Questions and answers on a nanobody against a DWNN domain-containing protein

The surface that the binder covers is a mixed one: strands, the end of a helix and the loops between them, with greasy side chains set among both positive and negative charges. It belongs to a DWNN domain-containing protein from Anthemideae, and the sequence shown may be only one domain of it. The binder is a nanobody. All structures and outcomes here are computed from models and interface scores; none has been measured in the laboratory.

Target sequence: MSIRFKFKSVIEFETLDIGRKPYISIGEVRSRIMNVKKLDNVFRKDSDLVLYDAVTGLEYGDDMFQIPTGSSLIVKRVPVEVASSAM
Starting nanobody: QVQLVESGGGLVQAGGSLRLSCAASGYTSSIDHMGWYRQAPGKERELVAGIDLELGSTYYADSVKGRFTISRDNAKNTVYLQMNSLKPEDTAVYYCAALTLDISNKLYWGQGTQVTVSS

Computed backbone of the complex, before any changes:
Amino acid sequence: MSIRFKFKSVIEFETLDIGRKPYISIGEVRSRIMNVKKLDNVFRKDSDLVLYDAVTGLEYGDDMFQIPTGSSLIVKRVPVEVASSAM
Amino acid sequence: QVQLVESGGGLVQAGGSLRLSCAASGYTSSIDHMGWYRQAPGKERELVAGIDLELGSTYYADSVKGRFTISRDNAKNTVYLQMNSLKPEDTAVYYCAALTLDISNKLYWGQGTQVTVSS
């Protein structure tokens, strides 16, 4: 069972294996994409990910929301929002 | 396939400056990040500075903040590390690194350039 995703700047979808799960949360998908693409562990994390449904364009704002296996996502990188606000 | 070629290393006295260059060639269109690691004898390789080529943000290790500056050319195929106020503890082999965001998702390394800071 899998989720497909692509970054806006990349042409092709790639696959995230979710094992036997019929559903997966948006929060878990975001975290796994960040880690698999090495965006949190090779260079210091400087971005967050915003996920959109590739068919409907719906922005997923709720980390607890579940999406079914076979879903396709568009991934947008955004700057880390808190860099200077409290300082 | 991406190739990274470092240049600009050498021997310099403490308090001096060096400028490292890293030129990327090959399939460079998917490079998302570039930066510099260093490895001193008997120590682990550590991240020194990085730049996000899409978002433009930069990172520096605490030990080099205020002394080192990472920058890039307009073509985004070459990055530089300006190293000022060099100290003997900056002595290391400096490696360029590049991370791609495409399906290959690879981390590429240069061959390294020696920087030696004499007291």

Numbering simply runs along each chain as shown. On the target, F7, L39, V42, F43, V78 and P79 offer greasy contact, K37, K38, R44 and R77 are positive, and E12, E14 and D46 are negative. In the starting nanobody, D32, D52 and E54 form salt bridges with target R77, while L99 and L101 in CDR3 rest on target F43 and F7. Each mutant below is compared with the parent sequence, meaning the best design up to that point.

1. What does S30->Y/L55->W/K106->N do? In the nanobody, S30 (CDR1) and K106 (CDR3) have no steady target contact, while L55 (CDR2) lies against target R77, V78 and P79. The mutant is predicted to strengthen binding, and all three changes are carried forward. Y30 now meets V10 and hydrogen-bonds to the backbone of I11, W55 extends its contact to D46 and S47, and N106 rests on K37. The larger aromatic surface of W55 probably helps, though the changes were not separated.

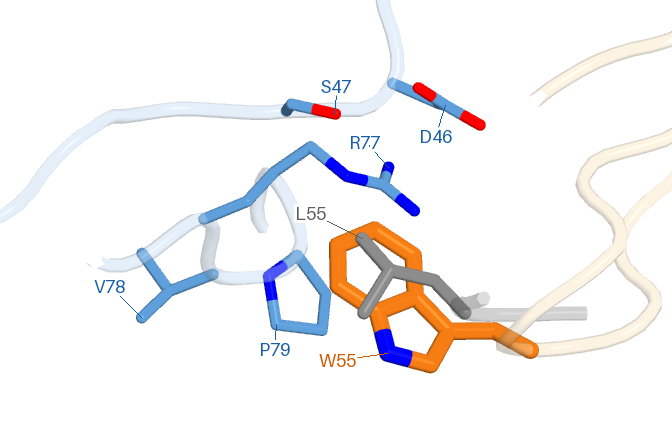
Close-up of L55->W, with the old side chain gray, the new one orange and target residues D46, S47, R77, V78 and P79 blue. Each close-up shows one of several predicted models, with close polar atoms joined by dashes; the text counts only contacts that most of the models share.

2. Can the parent sequence take Y30->F/Y59->I/L99->I? Y30 touches V10 and hydrogen-bonds to the backbone of I11, Y59 (CDR2) lies on R44, and L99 contacts K38, L39 and F43. This mutant ranks far worse, so the parent sequence stays. The model finds no reliable placement for it, and so no new contacts can be read. F30 lacks the hydroxyl needed for the old hydrogen bond, which may contribute.

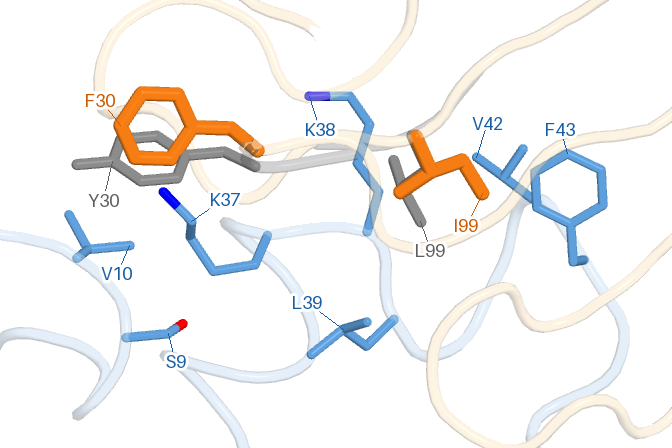
Close-up of L99->I and Y30->F laid onto the parent pose, with target residues S9, V10, K37, K38, L39, V42 and F43.

3. How does CDR1 respond to D32->Y/G35->A? D32 forms a salt bridge with target R77, and G35 only grazes F43. The pair is computed to be strongly unfavorable and is dropped. No dependable docked arrangement emerges. A likely factor is the loss of the negative charge facing R77, but the part played by A35 is unknown.

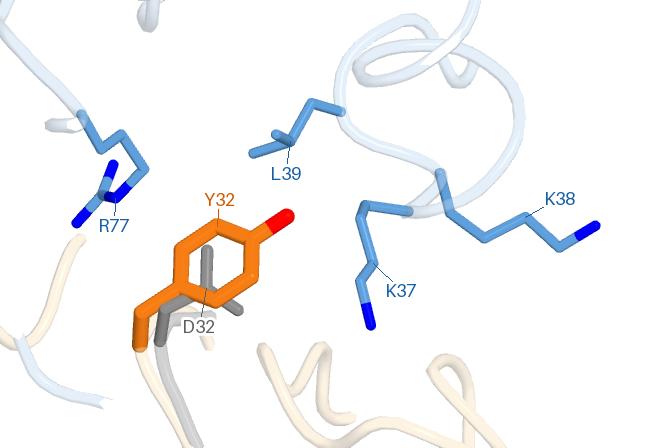
Close-up of D32->Y, with target residues K37, K38, L39 and R77.

4. Are other greasy side chains equivalent in L99->I/L101->V? L99 touches K38, L39 and F43; L101 touches F7 and L39, and its backbone hydrogen-bonds to K37. The mutant is predicted to weaken binding greatly, and the parent sequence is kept. Its placement is too uncertain to give contacts. Since both replacements remain greasy, side-chain shape may matter here as well as polarity.

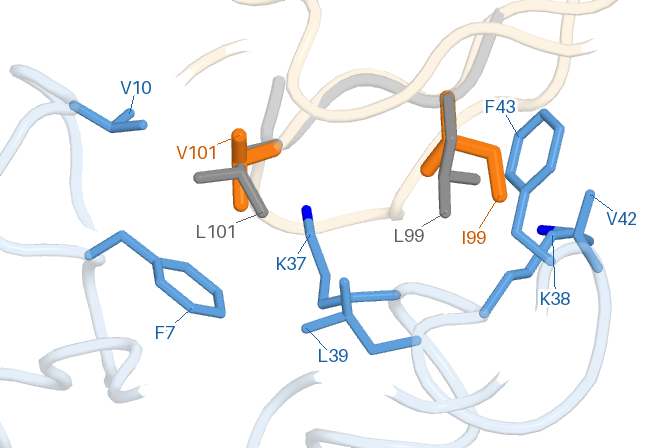
Close-up of L101->V and L99->I laid onto the parent pose, with target residues F7, V10, K37, K38, L39, V42 and F43.

5. What follows from W55->D/A97->D? W55 covers D46, S47, R77, V78 and P79, while A97 (CDR3) makes only slight contact with F43. Much worse is the computed ranking, and neither change is kept. The model offers no trustworthy interface. D55 gives up a broad aromatic surface and brings a negative charge towards D46, a plausible part of the problem.

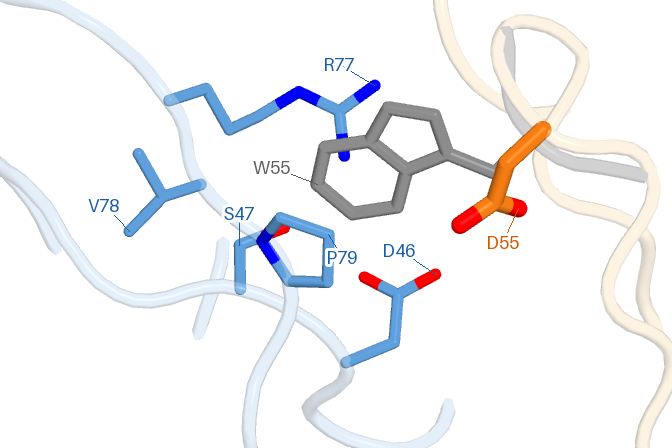
Close-up of W55->D laid onto the parent pose, with target residues D46, S47, R77, V78 and P79.

6. How does the interface take Y59->D/L101->M/N106->R? Y59 lies on R44, L101 meets F7 and L39 with a backbone hydrogen bond to K37, and N106 rests on K37. Together the changes are computed to be highly unfavorable, leaving the parent sequence in place. Where the mutant would sit is unclear. R106 may be repelled by nearby K37, whereas D59 beside R44 would not be expected to suffer from its charge.

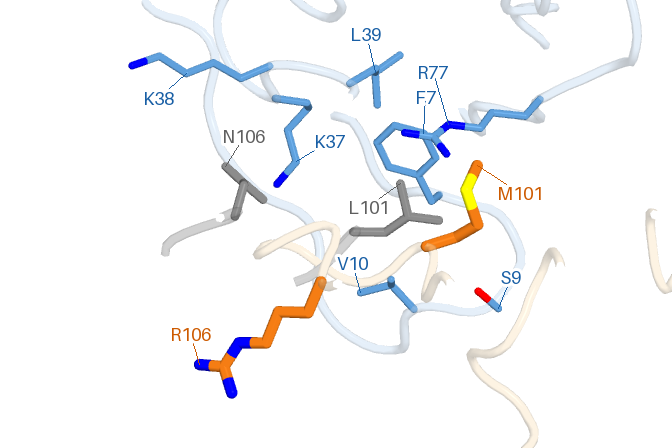
Close-up of L101->M and N106->R, with target residues F7, S9, V10, K37, K38, L39 and R77.

7. Does CDR3 accept more polar side chains in L99->N/I103->T? L99 contacts K38, L39 and F43, and I103 contacts E12 and E14. The mutant ranks far below the parent sequence, which remains. No binding arrangement is predicted with confidence. Polar N99 is probably a poor match for L39 and F43; the effect of T103 cannot be separated.

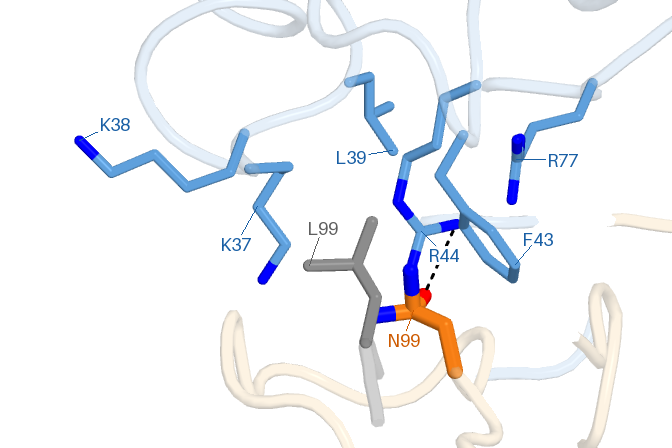
Close-up of L99->N, with target residues K37, K38, L39, F43, R44 and R77.

8. What becomes of the charges in D52->T/L101->E? D52 (CDR2) forms a salt bridge with R77, although it also sits near like-charged D46. L101 touches F7 and L39, and its backbone bonds to K37. Binding is predicted to weaken severely, and the parent sequence stands. The modelled pose cannot be relied on. T52 cannot replace the salt bridge, and E101 puts a charge among greasy neighbors; either could explain the loss.

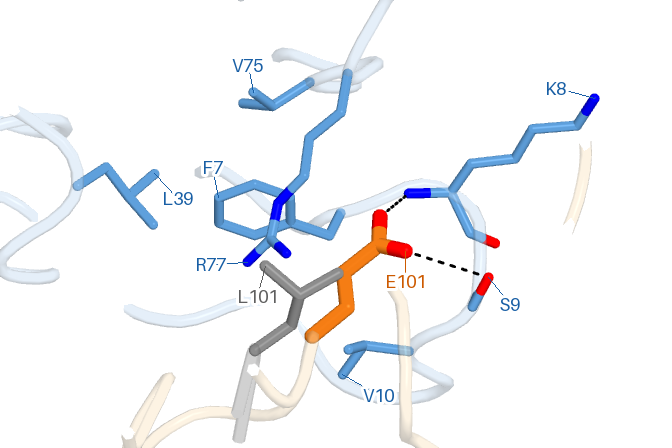
Close-up of L101->E, with target residues F7, K8, S9, V10, L39, V75 and R77.

9. Would aromatic rings serve in L99->Y/L101->F? The two leucines cover K38, L39 and F43, and F7 and L39, respectively, with L101 also making its backbone bond to K37. The result is strongly unfavorable by computation, and both leucines remain. No secure placement is found. The bulkier rings may simply not fit this part of the surface.

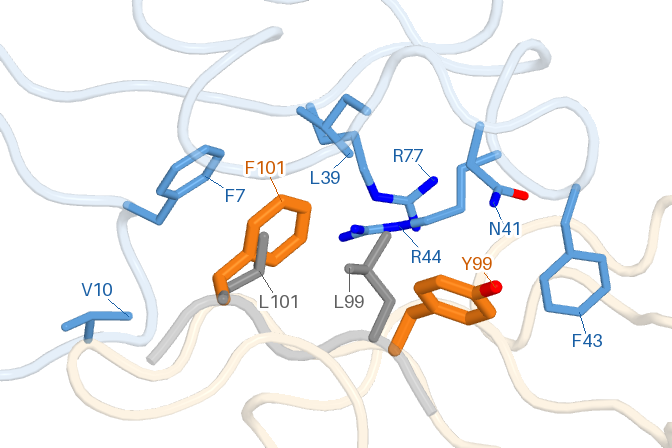
Close-up of L101->F and L99->Y, with target residues F7, V10, L39, N41, F43, R44 and R77.

10. What about adding charge with G35->D/S57->R? G35 just reaches F43, and S57 (CDR2) just reaches D46. This mutant ranks much worse, so neither change is adopted. Its contacts cannot be assigned with confidence. The old contacts do not explain so large a loss, particularly as R57 would carry a charge opposite to that of D46.

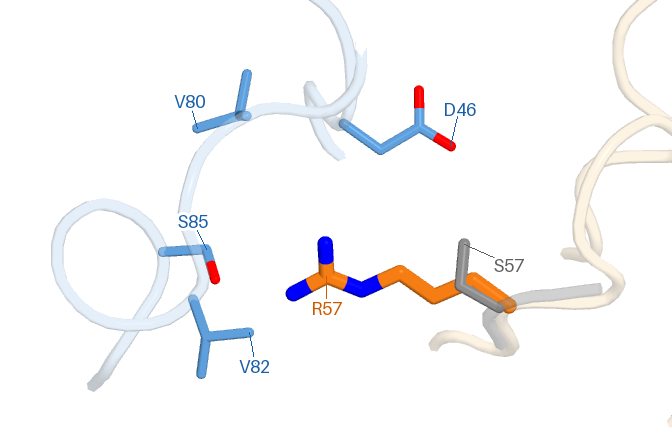
Close-up of S57->R laid onto the parent pose, with target residues D46, V80, V82 and S85.

11. What is the effect of W55->S/D102->E/L107->N? W55 spans D46, S47, R77, V78 and P79; the backbone of D102 (CDR3) hydrogen-bonds to K37; L107 (CDR3) touches K38 and V42. The set is predicted to weaken binding by a wide margin, and the parent sequence continues. No clear docked state results. Small S55 cannot cover the area that W55 does, a likely but unisolated cause.

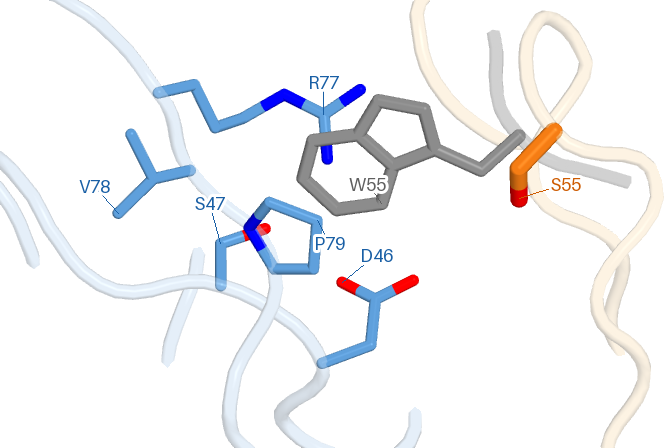
Close-up of W55->S laid onto the parent pose, with target residues D46, S47, R77, V78 and P79.

12. How does S29->G/I103->P alter the loops? S29 (CDR1) has no steady target contact, and I103 touches E12 and E14. The mutant is computed to be favorable, and both changes join the parent sequence. P103 touches V10 and E14, while G29 still has no steady contact. Y30 loses its contacts with V10 and I11, and L99 loses L39, so contacts alone do not explain the gain; the stiffness of proline may help.

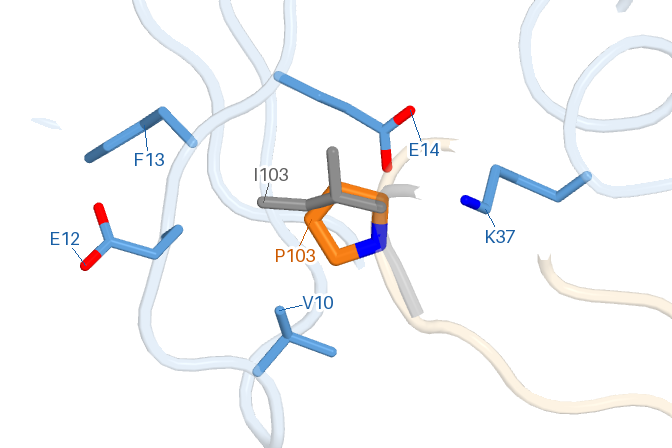
Close-up of I103->P, with target residues V10, E12, F13, E14 and K37.

13. What happens to CDR3 with P103->L/N106->S/L107->K? P103 touches V10 and E14, N106 hydrogen-bonds to K38 and to the backbone of K37, and L107 touches K38 and V42. The mutant ranks far worse and is set aside. Its pose is unresolved. K107 would bring a positive charge close to K38, which may be one source of trouble.

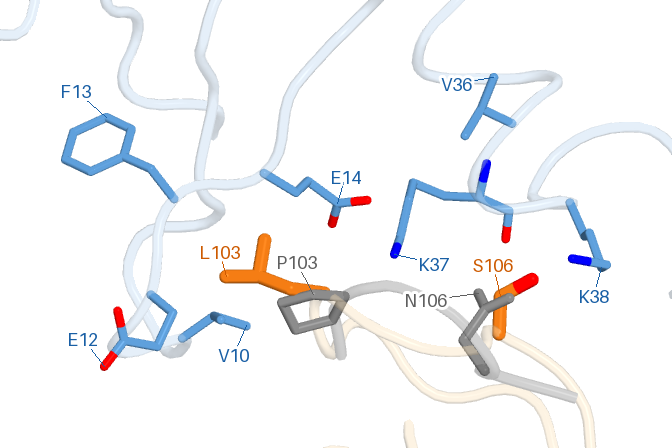
Close-up of P103->L and N106->S laid onto the parent pose, with target residues V10, E12, F13, E14, V36, K37 and K38.

14. Does charge matter in Y30->E/D32->N? Y30 now lacks a steady target contact, while D32 keeps its salt bridge with R77. The mutant is predicted to bind much more weakly, and the parent sequence persists. The modelling gives no firm interface. N32 is close in size to D32 but uncharged, so losing the salt bridge is a reasonable suspect.

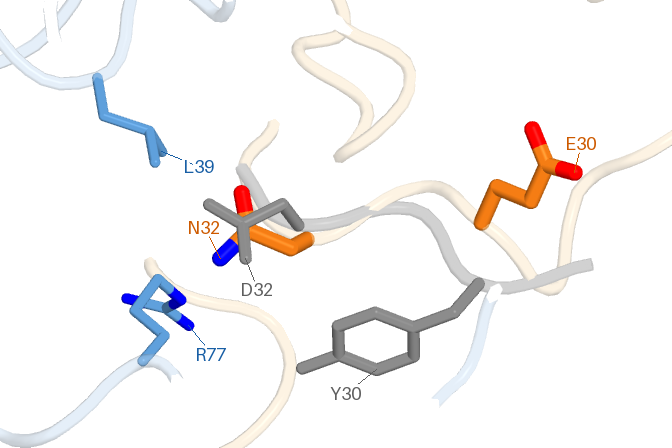
Close-up of D32->N and Y30->E laid onto the parent pose, with target residues L39 and R77.

15. Can D52->L/W55->Y/L99->F reshape the contact? D52 bonds to R77 and lies by D46, W55 covers D46 through P79, and L99 meets K38 and F43. The mutant is computed to be far less favorable, and none of it is retained. Here the pose is readable but shifted: L52 touches F43, Y55 keeps R77, V78 and P79 but loses D46 and S47, and F99 has no steady contact. The lost D52 salt bridge probably contributes.

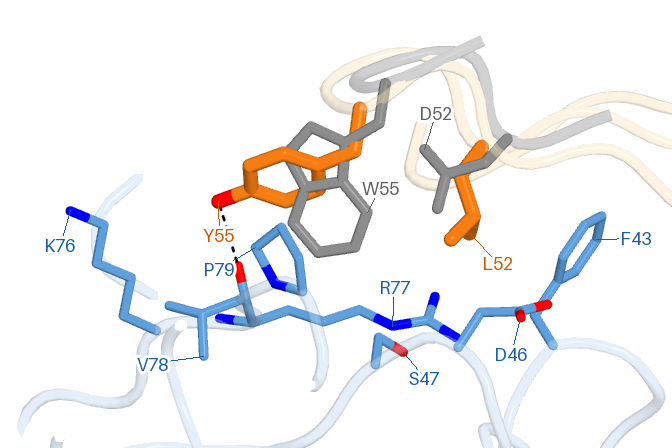
Close-up of W55->Y and D52->L, with target residues F43, D46, S47, K76, R77, V78 and P79.

16. What do Y59->F/S104->G bring? Y59 lies on R44, and S104 (CDR3) has only marginal contact with K37. This mutant ranks better, and both changes are carried forward. F59 touches F43 as well as R44, and the backbone of G104 hydrogen-bonds to E14. Aromatic contact between F59 and F43 is a likely benefit, though G104 may share the credit.

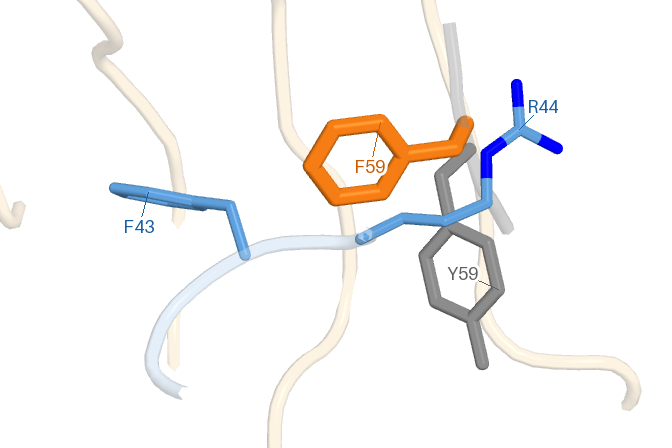
Close-up of Y59->F, with target residues F43 and R44.

This last mutant is the best design overall, and it ranks far better than the starting nanobody, with a confidently predicted interface.

Final nanobody: QVQLVESGGGLVQAGGSLRLSCAASGYTGYIDHMGWYRQAPGKERELVAGIDLEWGSTFYADSVKGRFTISRDNAKNTVYLQMNSLKPEDTAVYYCAALTLDPGNNLYWGQGTQVTVSS

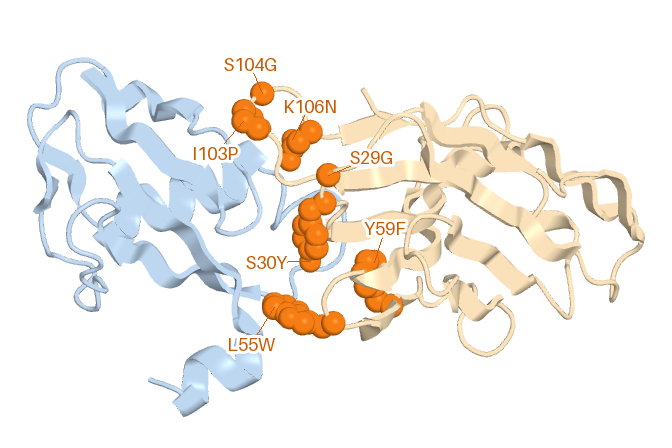
The whole final complex, with the target pale blue, the binder pale orange and the side chains that differ from the start shown as orange spheres.

What does this target want from a binder? The predictions favor negative charge facing target R77: D32, D52 and E54 supply it, and mutants that neutralize D32 or D52 all rank far worse. They favor W at position 55, where D, S and Y each appear in losing mutants. At positions 99 and 101 they favor L; the greasy, polar, charged and aromatic replacements tried there all came in poor combinations.

At position 59, an aromatic side chain suits F43 and R44, with F in the best design. Position 103 does best with P, 106 with N and 107 with L, while G104 adds a backbone bond to E14. It seems wise to avoid extra positive charge near K37 and K38, and to leave G35, S57 and A97 alone. Because every mutant combined changes, these remain guides to the predictions, not proven rules for single positions.